Biochemist: The target is an NYN domain-containing protein from Actinomycetes.

Target sequence: MNGKFTSLRSHRAIHLIDAENLVGGPVLSRLDVVRLRDAYSTSVPVGPMDHIVVATAHNSLLSVGAEWRGIRHEMRSGKDGADICLAEIVVYEHLAERFESIFIGSGDGGLAPFAAHLASQGASVTAVSRIGSLSPRMRLAASNIIYLDRPNVAAAMAS

Starting minibinder sequence: MSELEEKLKKLVKKVLKENGAEDLDVDELVEMFEPFMKGSGDNSIEEYLSFLSILVKVKKRRR

Folding the sequences together gives this model.
């Protein structure tokens, strides 16, 4: 029997991540997943009780499963995949009532109305985006913004 | 004001009809987008249609 922890009333967040949006391209290799996971965890305060949802294309499933444990995978093929996946969670899972903070790992304007809805319900909504990829609509909808940096890419950062 | 709300409701009904989802609640859908309208201030109707299409597809897939 593992030891018991004290109260689970600690701050809790949910993270809704569009992997390809944050990478800026397909997520094909295990290394791509490790780099994304590391960049995200370095830039975003992820607590031990946080719920992480990652939406990916079909051909990323094995890489994500191998390298990003303890998360909820939402895999969609075809048109509108990640947006529909994440929007469904916002519509049906009562996030503002269940989480103090909601992180949206996408700069895409397609999710901005859902971010605005959560914010109108009193949630703290943080958009997580690559620099230069945050849509004006998401900037207006979110309460806070976090920009991801590339880990260990000194030549790219120097330019 | 009330003209914008009526236009939005008509657009929602149109999107619902086109997707075979007319039994969904129009007022609930409008309420989901209302904070976006207030936060952005001046959005085009075309942008609302794009977002509504996603929402309708979500609700339709749960049937």
């Amino acid at each position: 029997m593992n030891g018991k922890f004290t109260s689970l009333r600690s701050h809790r967040a949910i993270h809704l991540i569009d992997a390809e949006n944050l990478v800026g391209g397909p997520v094909l290799s295990r290394l791509d997943v490790v780099r994304l996971r590391d960049a995200y965890s370095t830039s975003v305060p992820v607590g031990p009780m946080d719920h992480i949802v990652v939406a990916t294309a079909h051909n990323s499933l094995l890489s994500v499963g191998a390298e990003w444990r303890g998360i909820r995978h939402e895999m969609r093929s075809g048109k509108d995949g990640a947006d529909i996946c994440l929007a469904e969670i916002v519509v049906y899972e009562h996030l503002a009532e269940r989480f103090e903070s909601i992180f949206i790992g996408s700069g895409d304007g397609g999710l901005a109305p859902f971010a605005a809805h959560l914010a109108s319900q009193g949630a703290s909504v943080t958009a997580v985006s690559r620099i230069g990829s945050l849509s004006p609509r998401m900037r207006l909808a979110a309460s806070n913004i976090i920009y991801l940096d590339r880990p260990n890419v000194a030549a790219a950062m120097a330019s | 004001m009330s003209e914008l709300e009526e236009k939005l409701k008509k657009l929602v009904k149109k999107v619902l009809k086109e997707n075979g989802a007319e039994d969904l609640d129009v007022d609930e859908l409008v309420e989901m987008f209302e904070p976006f309208m207030k936060g952005s201030g001046d959005n085009s109707i075309e942008e609302y249609l794009s977002f509504l299409s996603i929402l309708v597809k979500v609700k339709k897939r749960r049937r």

Structural biologist: Every structure and binding outcome here is a computer prediction, not a measurement.

Biochemist: The first mutant combines E31L and F33H in the binder's second helix. Glu31 grazes the target's His117, and Phe33 rests on its Pro113. Does the pair improve binding?

Structural biologist: No, predicted binding is worse, and the starting design remains the template, our best so far. The mutant has no reliable placement on the target, so its contacts can't explain the loss or separate the replacements.

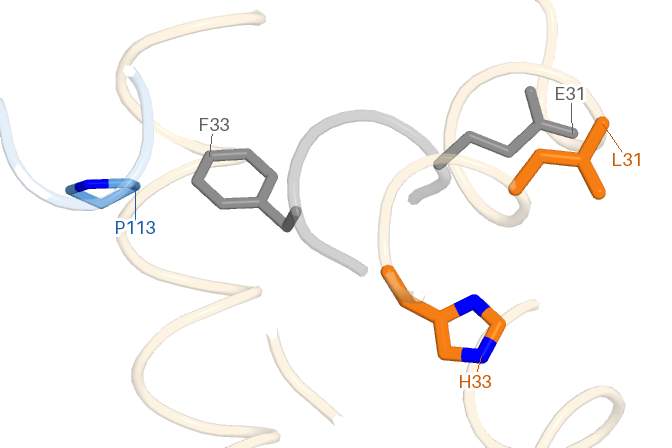
F33H and E31L with target Pro113, showing old side chains in gray, new ones in orange and target residues in blue. The close-ups each come from a single predicted structure, whose polar contacts are dashed; the text follows the consensus of the predictions, so the two can differ.

Biochemist: In the binder's third helix, Phe51 also lies against target Pro113. Which way does F51T push binding?

Structural biologist: Sharply upward in the prediction, making this the template. Thr51 still meets Pro113, and binder Phe36 gains target Phe114 and His117. Binder Met32, Phe33 and Pro35 let go of target His117, Pro113 and Ser120, respectively. Removing a bulky ring may let the helices settle into a better fit.

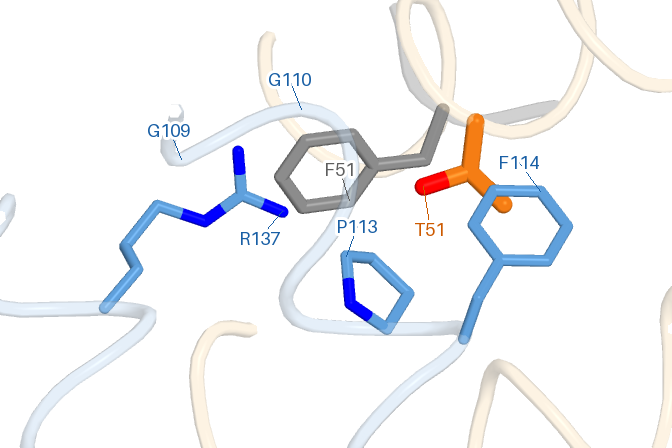
F51T with target Gly109, Gly110, Pro113, Phe114 and Arg137.

Biochemist: Lys38, in the second helix, has no lasting target contact, and Ser40, in the following loop, brushes target Ala116 and Ala141. Is K38A with S40M favourable or unfavourable?

Structural biologist: Favourable, the model says, and both enter the template. Ala38 makes no lasting contact either, while Met40 settles on target Pro113. A flexible, nonpolar side chain suits that proline ring and plausibly explains the gain, though neither replacement appears alone.

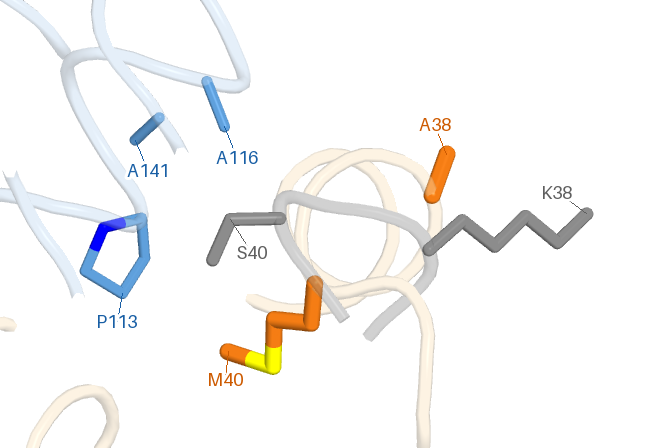
S40M and K38A with target Pro113, Ala116 and Ala141.

Biochemist: Near the binder's C-terminus, Arg62 lies against target Tyr92 and forms a salt bridge with Glu88. Does R62H help or hurt?

Structural biologist: It hurts predicted binding. His62 keeps Tyr92 and hydrogen-bonds to Glu88, but the salt bridge goes, and packing shifts elsewhere. Short and mostly uncharged, histidine is probably a poorer partner for that carboxylate.

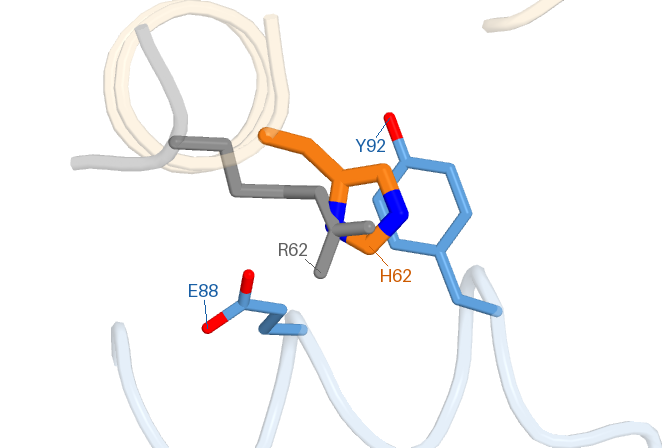
R62H with target Glu88 and Tyr92.

Biochemist: Ile54, in the third helix, nestles against target Ile84, Gly110 and Phe114. Does I54L make it bind better?

Structural biologist: No, computed binding stays about the same, so we keep isoleucine. Leu54 retains target Ile84 and Phe114 and trades Gly110 for Asp83 and Ala87. This largely nonpolar patch seems to accept either shape.

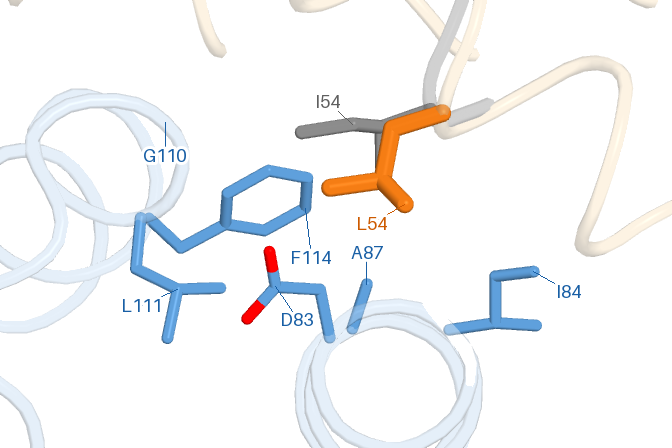
I54L with target Asp83, Ile84, Ala87, Gly110, Leu111 and Phe114.

Biochemist: Pro35, in the second helix, only skims target His117, and Ser50, in the third, skims Gly110 and Arg137. Where do P35K and S50E together send binding?

Structural biologist: Upward in the model, and this becomes the template. Lys35 lies against His117. Glu50 meets Gly110 and forms a salt bridge with Arg137, despite approaching the target's negative Asp108. Binder Met37 and Met40 gain target Pro113 and Ala112, respectively, and binder Asn43 hydrogen-bonds to Arg137. The charge pairing and added packing could both contribute.

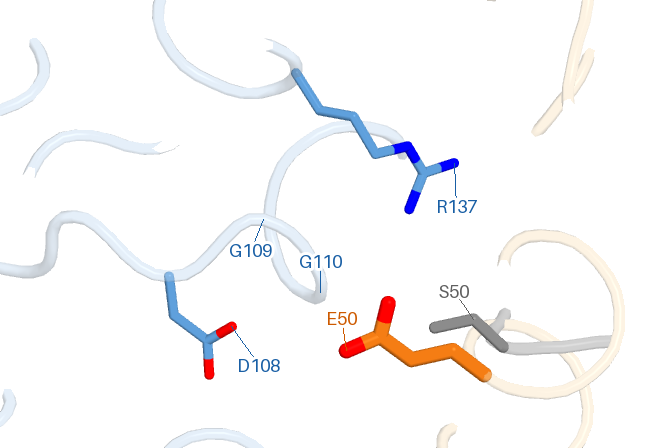
S50E with target Asp108, Gly109, Gly110 and Arg137.

Biochemist: In the third helix, Glu47 forms a salt bridge with target Arg137, and Val58 touches target Ala87 and Glu88. Is E47K with V58M favourable?

Structural biologist: Unfavourable, by prediction. Lys47 still touches Arg137 but cannot pair with its charge. Met58 reaches target Glu88, Val91 and Tyr92, while binder Ile54 loses target Ile84 and binder Arg61 approaches the target's positive Arg76. Either charge reversal or extra bulk could be responsible.

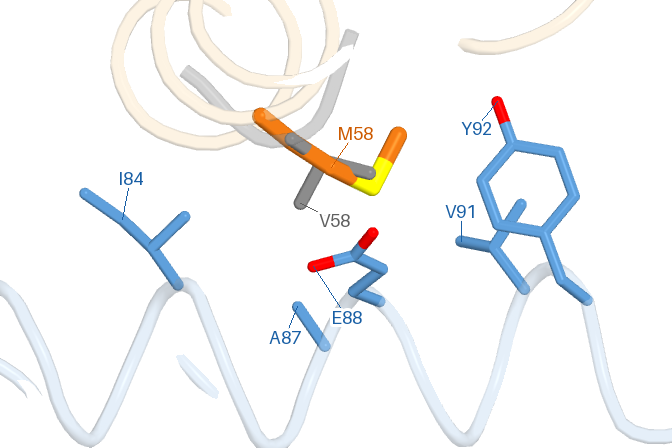
V58M with target Ile84, Ala87, Glu88, Val91 and Tyr92.

Biochemist: Val12, in the first helix, has no lasting target contact. Arg61, in the third, hydrogen-bonds to target Ser77 and pairs with Glu88. Do V12A and R61A help or hurt?

Structural biologist: Neither; predicted binding hardly moves, and the template stands. Ala12 stays out of the interface, and Ala61 just grazes target Arg76 and Glu88. Arg61's polar contacts look dispensable, perhaps because binder Arg62 also pairs with Glu88.

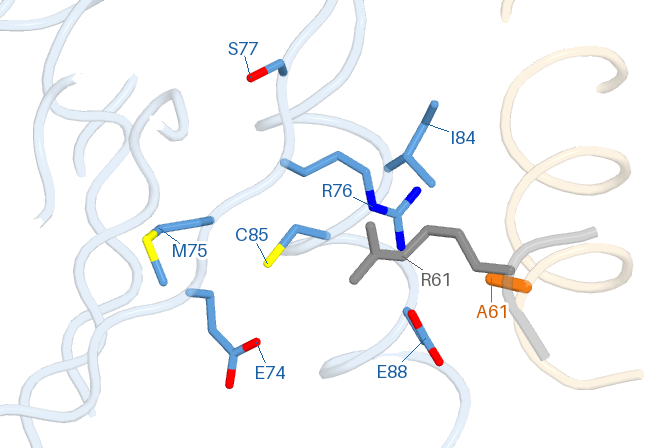
R61A with target Glu74, Met75, Arg76, Ser77, Ile84, Cys85 and Glu88.

Biochemist: Lys35 leans on target His117, while Gly39 in the binder's loop has no regular partner. Do K35M and G39Q improve binding?

Structural biologist: No, it is predicted to stay about level, so neither is kept. Met35 holds His117, and Gln39 reaches target Ser120. Position 35 may offer packing more than charge, and the added contact brings no evident benefit.

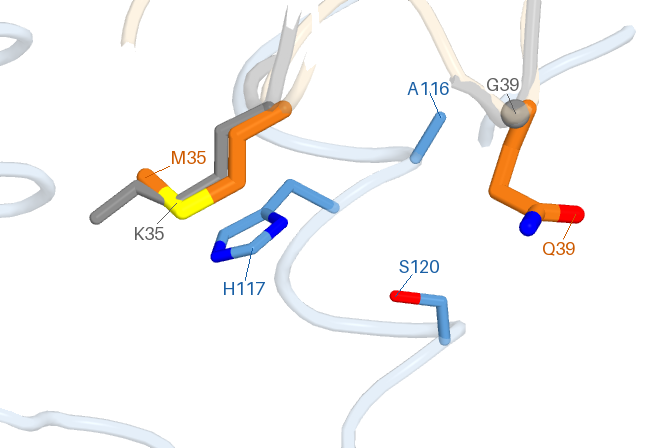
K35M and G39Q with target Ala116, His117 and Ser120.

Biochemist: Asp27, in the second helix, makes no persistent contact with the target. In which direction does D27E push binding?

Structural biologist: Nowhere much in the model, and Asp27 stays. Glu27 finds no partner either, as one might expect when the same charge is kept outside the interface.

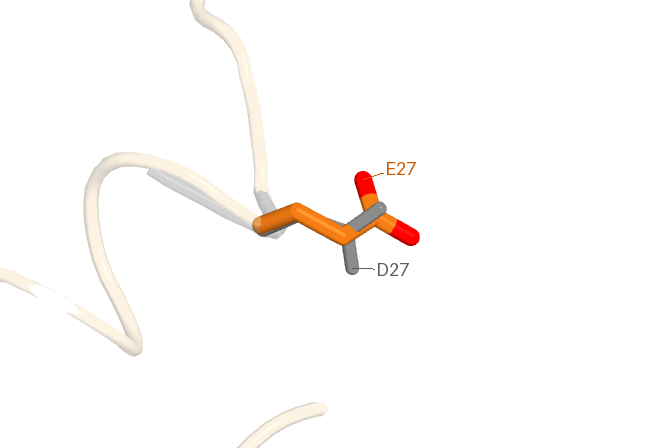
D27E, with no target residue near enough to be drawn.

Biochemist: The binder's loop residue Asn43 hydrogen-bonds to target Arg137, and Ile54 sits against target Ile84, Gly110 and Phe114. How would you rate N43K with I54H?

Structural biologist: Strongly unfavourable for predicted binding, with no dependable docked arrangement. Lysine might repel Arg137, and histidine might be too polar for the nonpolar patch, but this mutant can't distinguish those ideas.

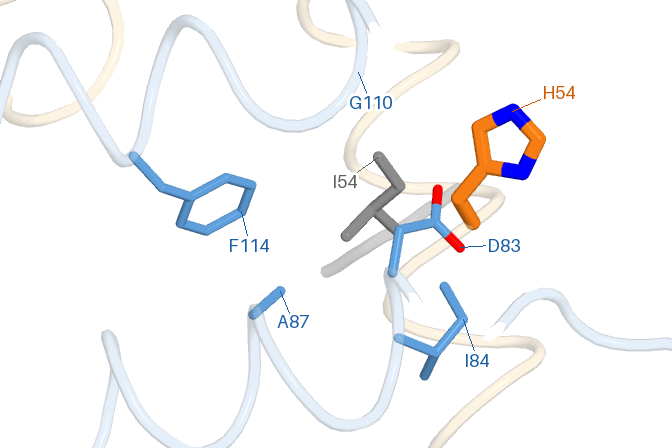
I54H, with the mutant laid onto the template's pose, beside target Asp83, Ile84, Ala87, Gly110 and Phe114.

Biochemist: Next, N43V comes with K59M. Asn43 has that bond to target Arg137, and Lys59, in the third helix, hydrogen-bonds to target Tyr92. Help or hurt?

Structural biologist: They hurt badly in the prediction. Val43 has no lasting contact, and Met59 only brushes Tyr92. Neither new side chain can make the original hydrogen bond, a likely cause, though I can't apportion the loss.

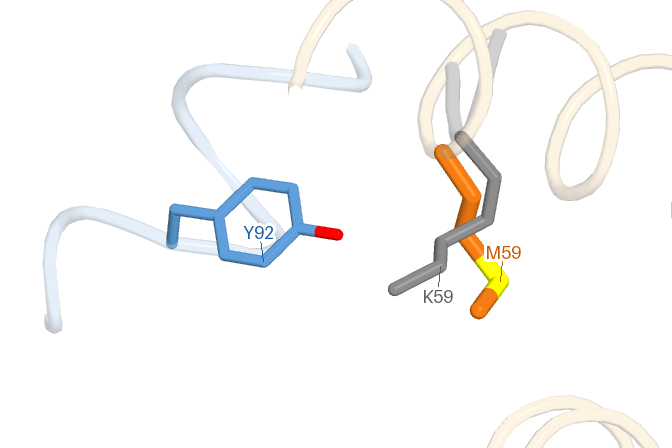
K59M with target Tyr92.

Biochemist: Lys57, also in the third helix, touches target Ile84 and forms a salt bridge with Asp80. Does K57W bind better?

Structural biologist: No, modelled binding is about the same, and lysine stays. Trp57 rests on Ile84 without the salt bridge, and binder Val58 also gains Ile84. Nonpolar packing may offset the lost charge pair, or that pair may contribute little.

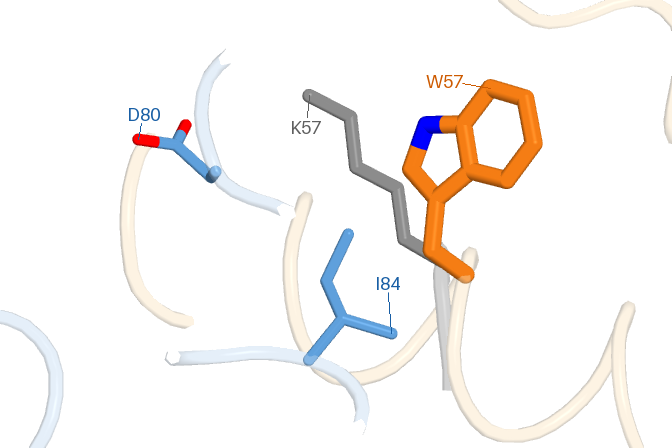
K57W with target Asp80 and Ile84.

Biochemist: Binder Arg61 and Arg62 both pair with target Glu88, and also contact target Ser77 and Tyr92, respectively. Which way do R61E and R62K move binding?

Structural biologist: Downward, as predicted. Glu61 forms a salt bridge with target Arg76, and Lys62 touches Glu88 and Tyr92, but neither pairs with Glu88's charge. Binder Lys57 also loses its bridge to target Asp80. Since alanine was tolerated at 61, I suspect the loss of Arg62 or the new acid near Glu88.

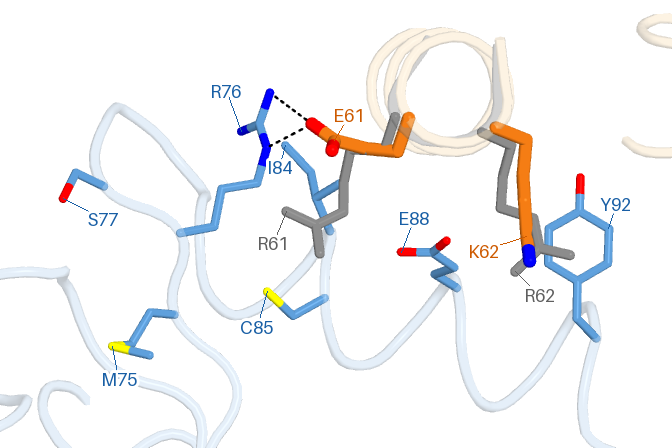
R61E and R62K with target Met75, Arg76, Ser77, Ile84, Cys85, Glu88 and Tyr92.

Biochemist: Leu55, within the third helix, presses on target Phe114, and Arg62 holds target Glu88 and Tyr92. Is L55P with R62K favourable or unfavourable?

Structural biologist: Very unfavourable in the model, and the binder docks differently. Pro55 merely grazes target Tyr92, and Lys62 has no lasting partner. Proline lacks the backbone hydrogen a helix needs, so it may distort this helix as well as removing leucine's packing, though R62K could contribute.

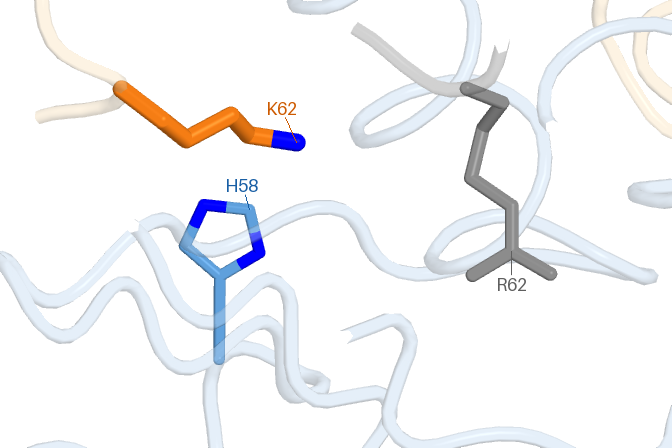
R62K, with the old binder laid onto the new pose, beside target His58.

Biochemist: Binder Phe36 sits against target Val91, Phe114 and His117, and binder Met40 against target Ala112 and Pro113. Do F36L and M40Q help or hurt?

Structural biologist: They hurt computed binding. Leu36 keeps Phe114 and His117, with a backbone hydrogen bond to the latter, but loses Val91. Gln40 bonds to Pro113's backbone and touches target Ala116, while binder Asn43 releases target Arg137. The new hydrogen bonds apparently don't repay the lost contacts.

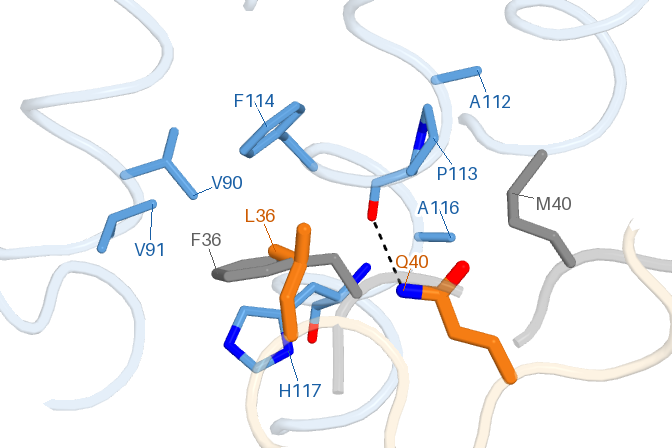
F36L and M40Q with target Val90, Val91, Ala112, Pro113, Phe114, Ala116 and His117.

Biochemist: Met37, in the second helix, rests on target Pro113, and Thr51 lightly touches target Pro113 and Arg137. Do M37V and T51R strengthen binding?

Structural biologist: No, predicted binding is far worse. Val37 contacts target Pro113 and Phe114. Arg51 meets Pro113 but brings positive charge close to Arg137, and binder Glu50 leaves target Gly110. Repulsion and renewed bulk at 51 would fit the earlier F51T result, although M37V may share the blame.

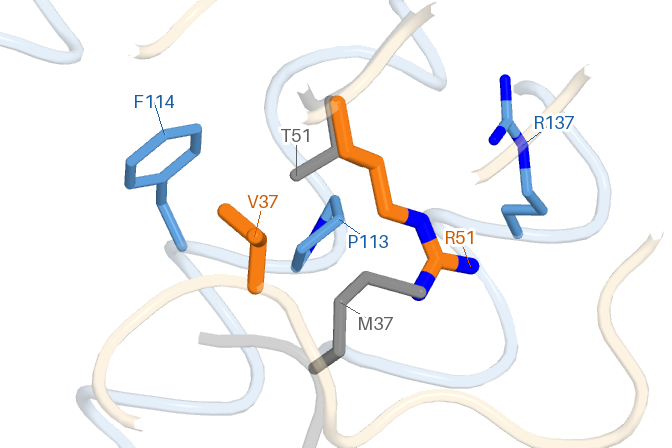
M37V and T51R with target Pro113, Phe114 and Arg137.

Biochemist: Lys35 touches target His117, and its neighbour Phe36 touches target Val91, Phe114 and His117. In which direction do K35P and F36E push binding?

Structural biologist: Steeply downward in the prediction, with no trustworthy placement. Earlier templates had Pro35, so I suspect mainly the carboxylate replacing a ring on a largely nonpolar surface, but F36E isn't isolated.

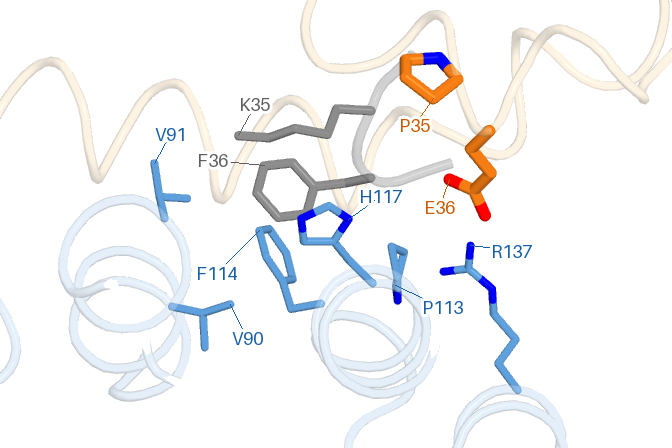
F36E and K35P, with the mutant laid onto the template's pose, beside target Val90, Val91, Pro113, Phe114, His117 and Arg137.

Biochemist: Take I54H alone, where the isoleucine meets target Ile84, Gly110 and Phe114. Favourable or unfavourable?

Structural biologist: Strongly unfavourable for predicted binding, again without a reliable docked structure. This replacement is therefore enough for a large loss without N43K. Since leucine was tolerated, the site probably needs an aliphatic side chain rather than a polar ring.

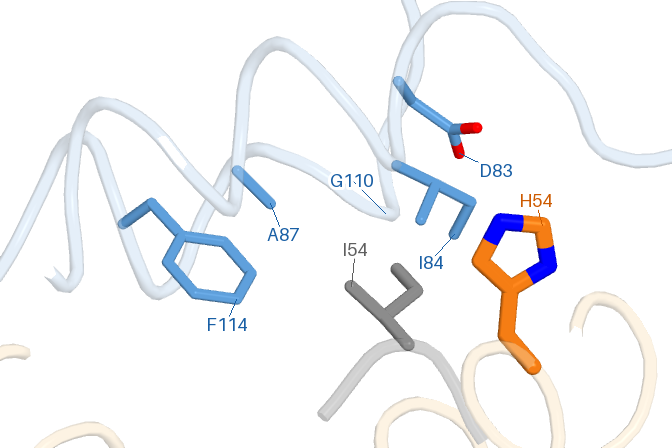
I54H alone, with the mutant laid onto the template's pose, beside target Asp83, Ile84, Ala87, Gly110 and Phe114.

Biochemist: Which design is best overall?

Structural biologist: The template carrying P35K, K38A, S40M, S50E and F51T. It is predicted to bind far better than the start, with a confidently modelled interface.

Final sequence: MSELEEKLKKLVKKVLKENGAEDLDVDELVEMFEKFMAGMGDNSIEEYLETLSILVKVKKRRR

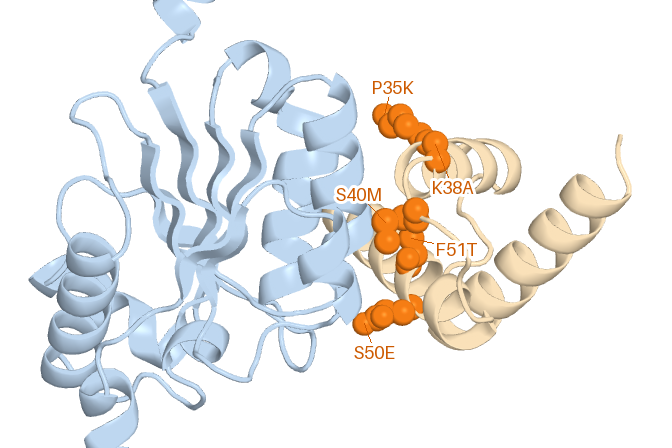
The whole final complex, with the target pale blue, the binder pale orange and side chains that differ from the start as orange spheres.

Biochemist: What does this target want from a binder?

Structural biologist: The predictions favour nonpolar cover for the target's Ile84, Val91, Pro113 and Phe114. The binder supplies it with isoleucine or leucine at 54, Phe36, Leu55, Met37 and Met40, with small threonine preferred to phenylalanine at 51. Around that patch, they favour binder Glu47, Glu50 and Asn43 facing target Arg137, binder Arg62 pairing with target Glu88, and binder Lys59 bonding to target Tyr92. Positions 35, 57 and 61 look more forgiving.

They argue against histidine at 54 or 62. Less certainly, because those replacements came in pairs, they also argue against an acid at 36, positive charge near target Arg137 and proline within the third helix.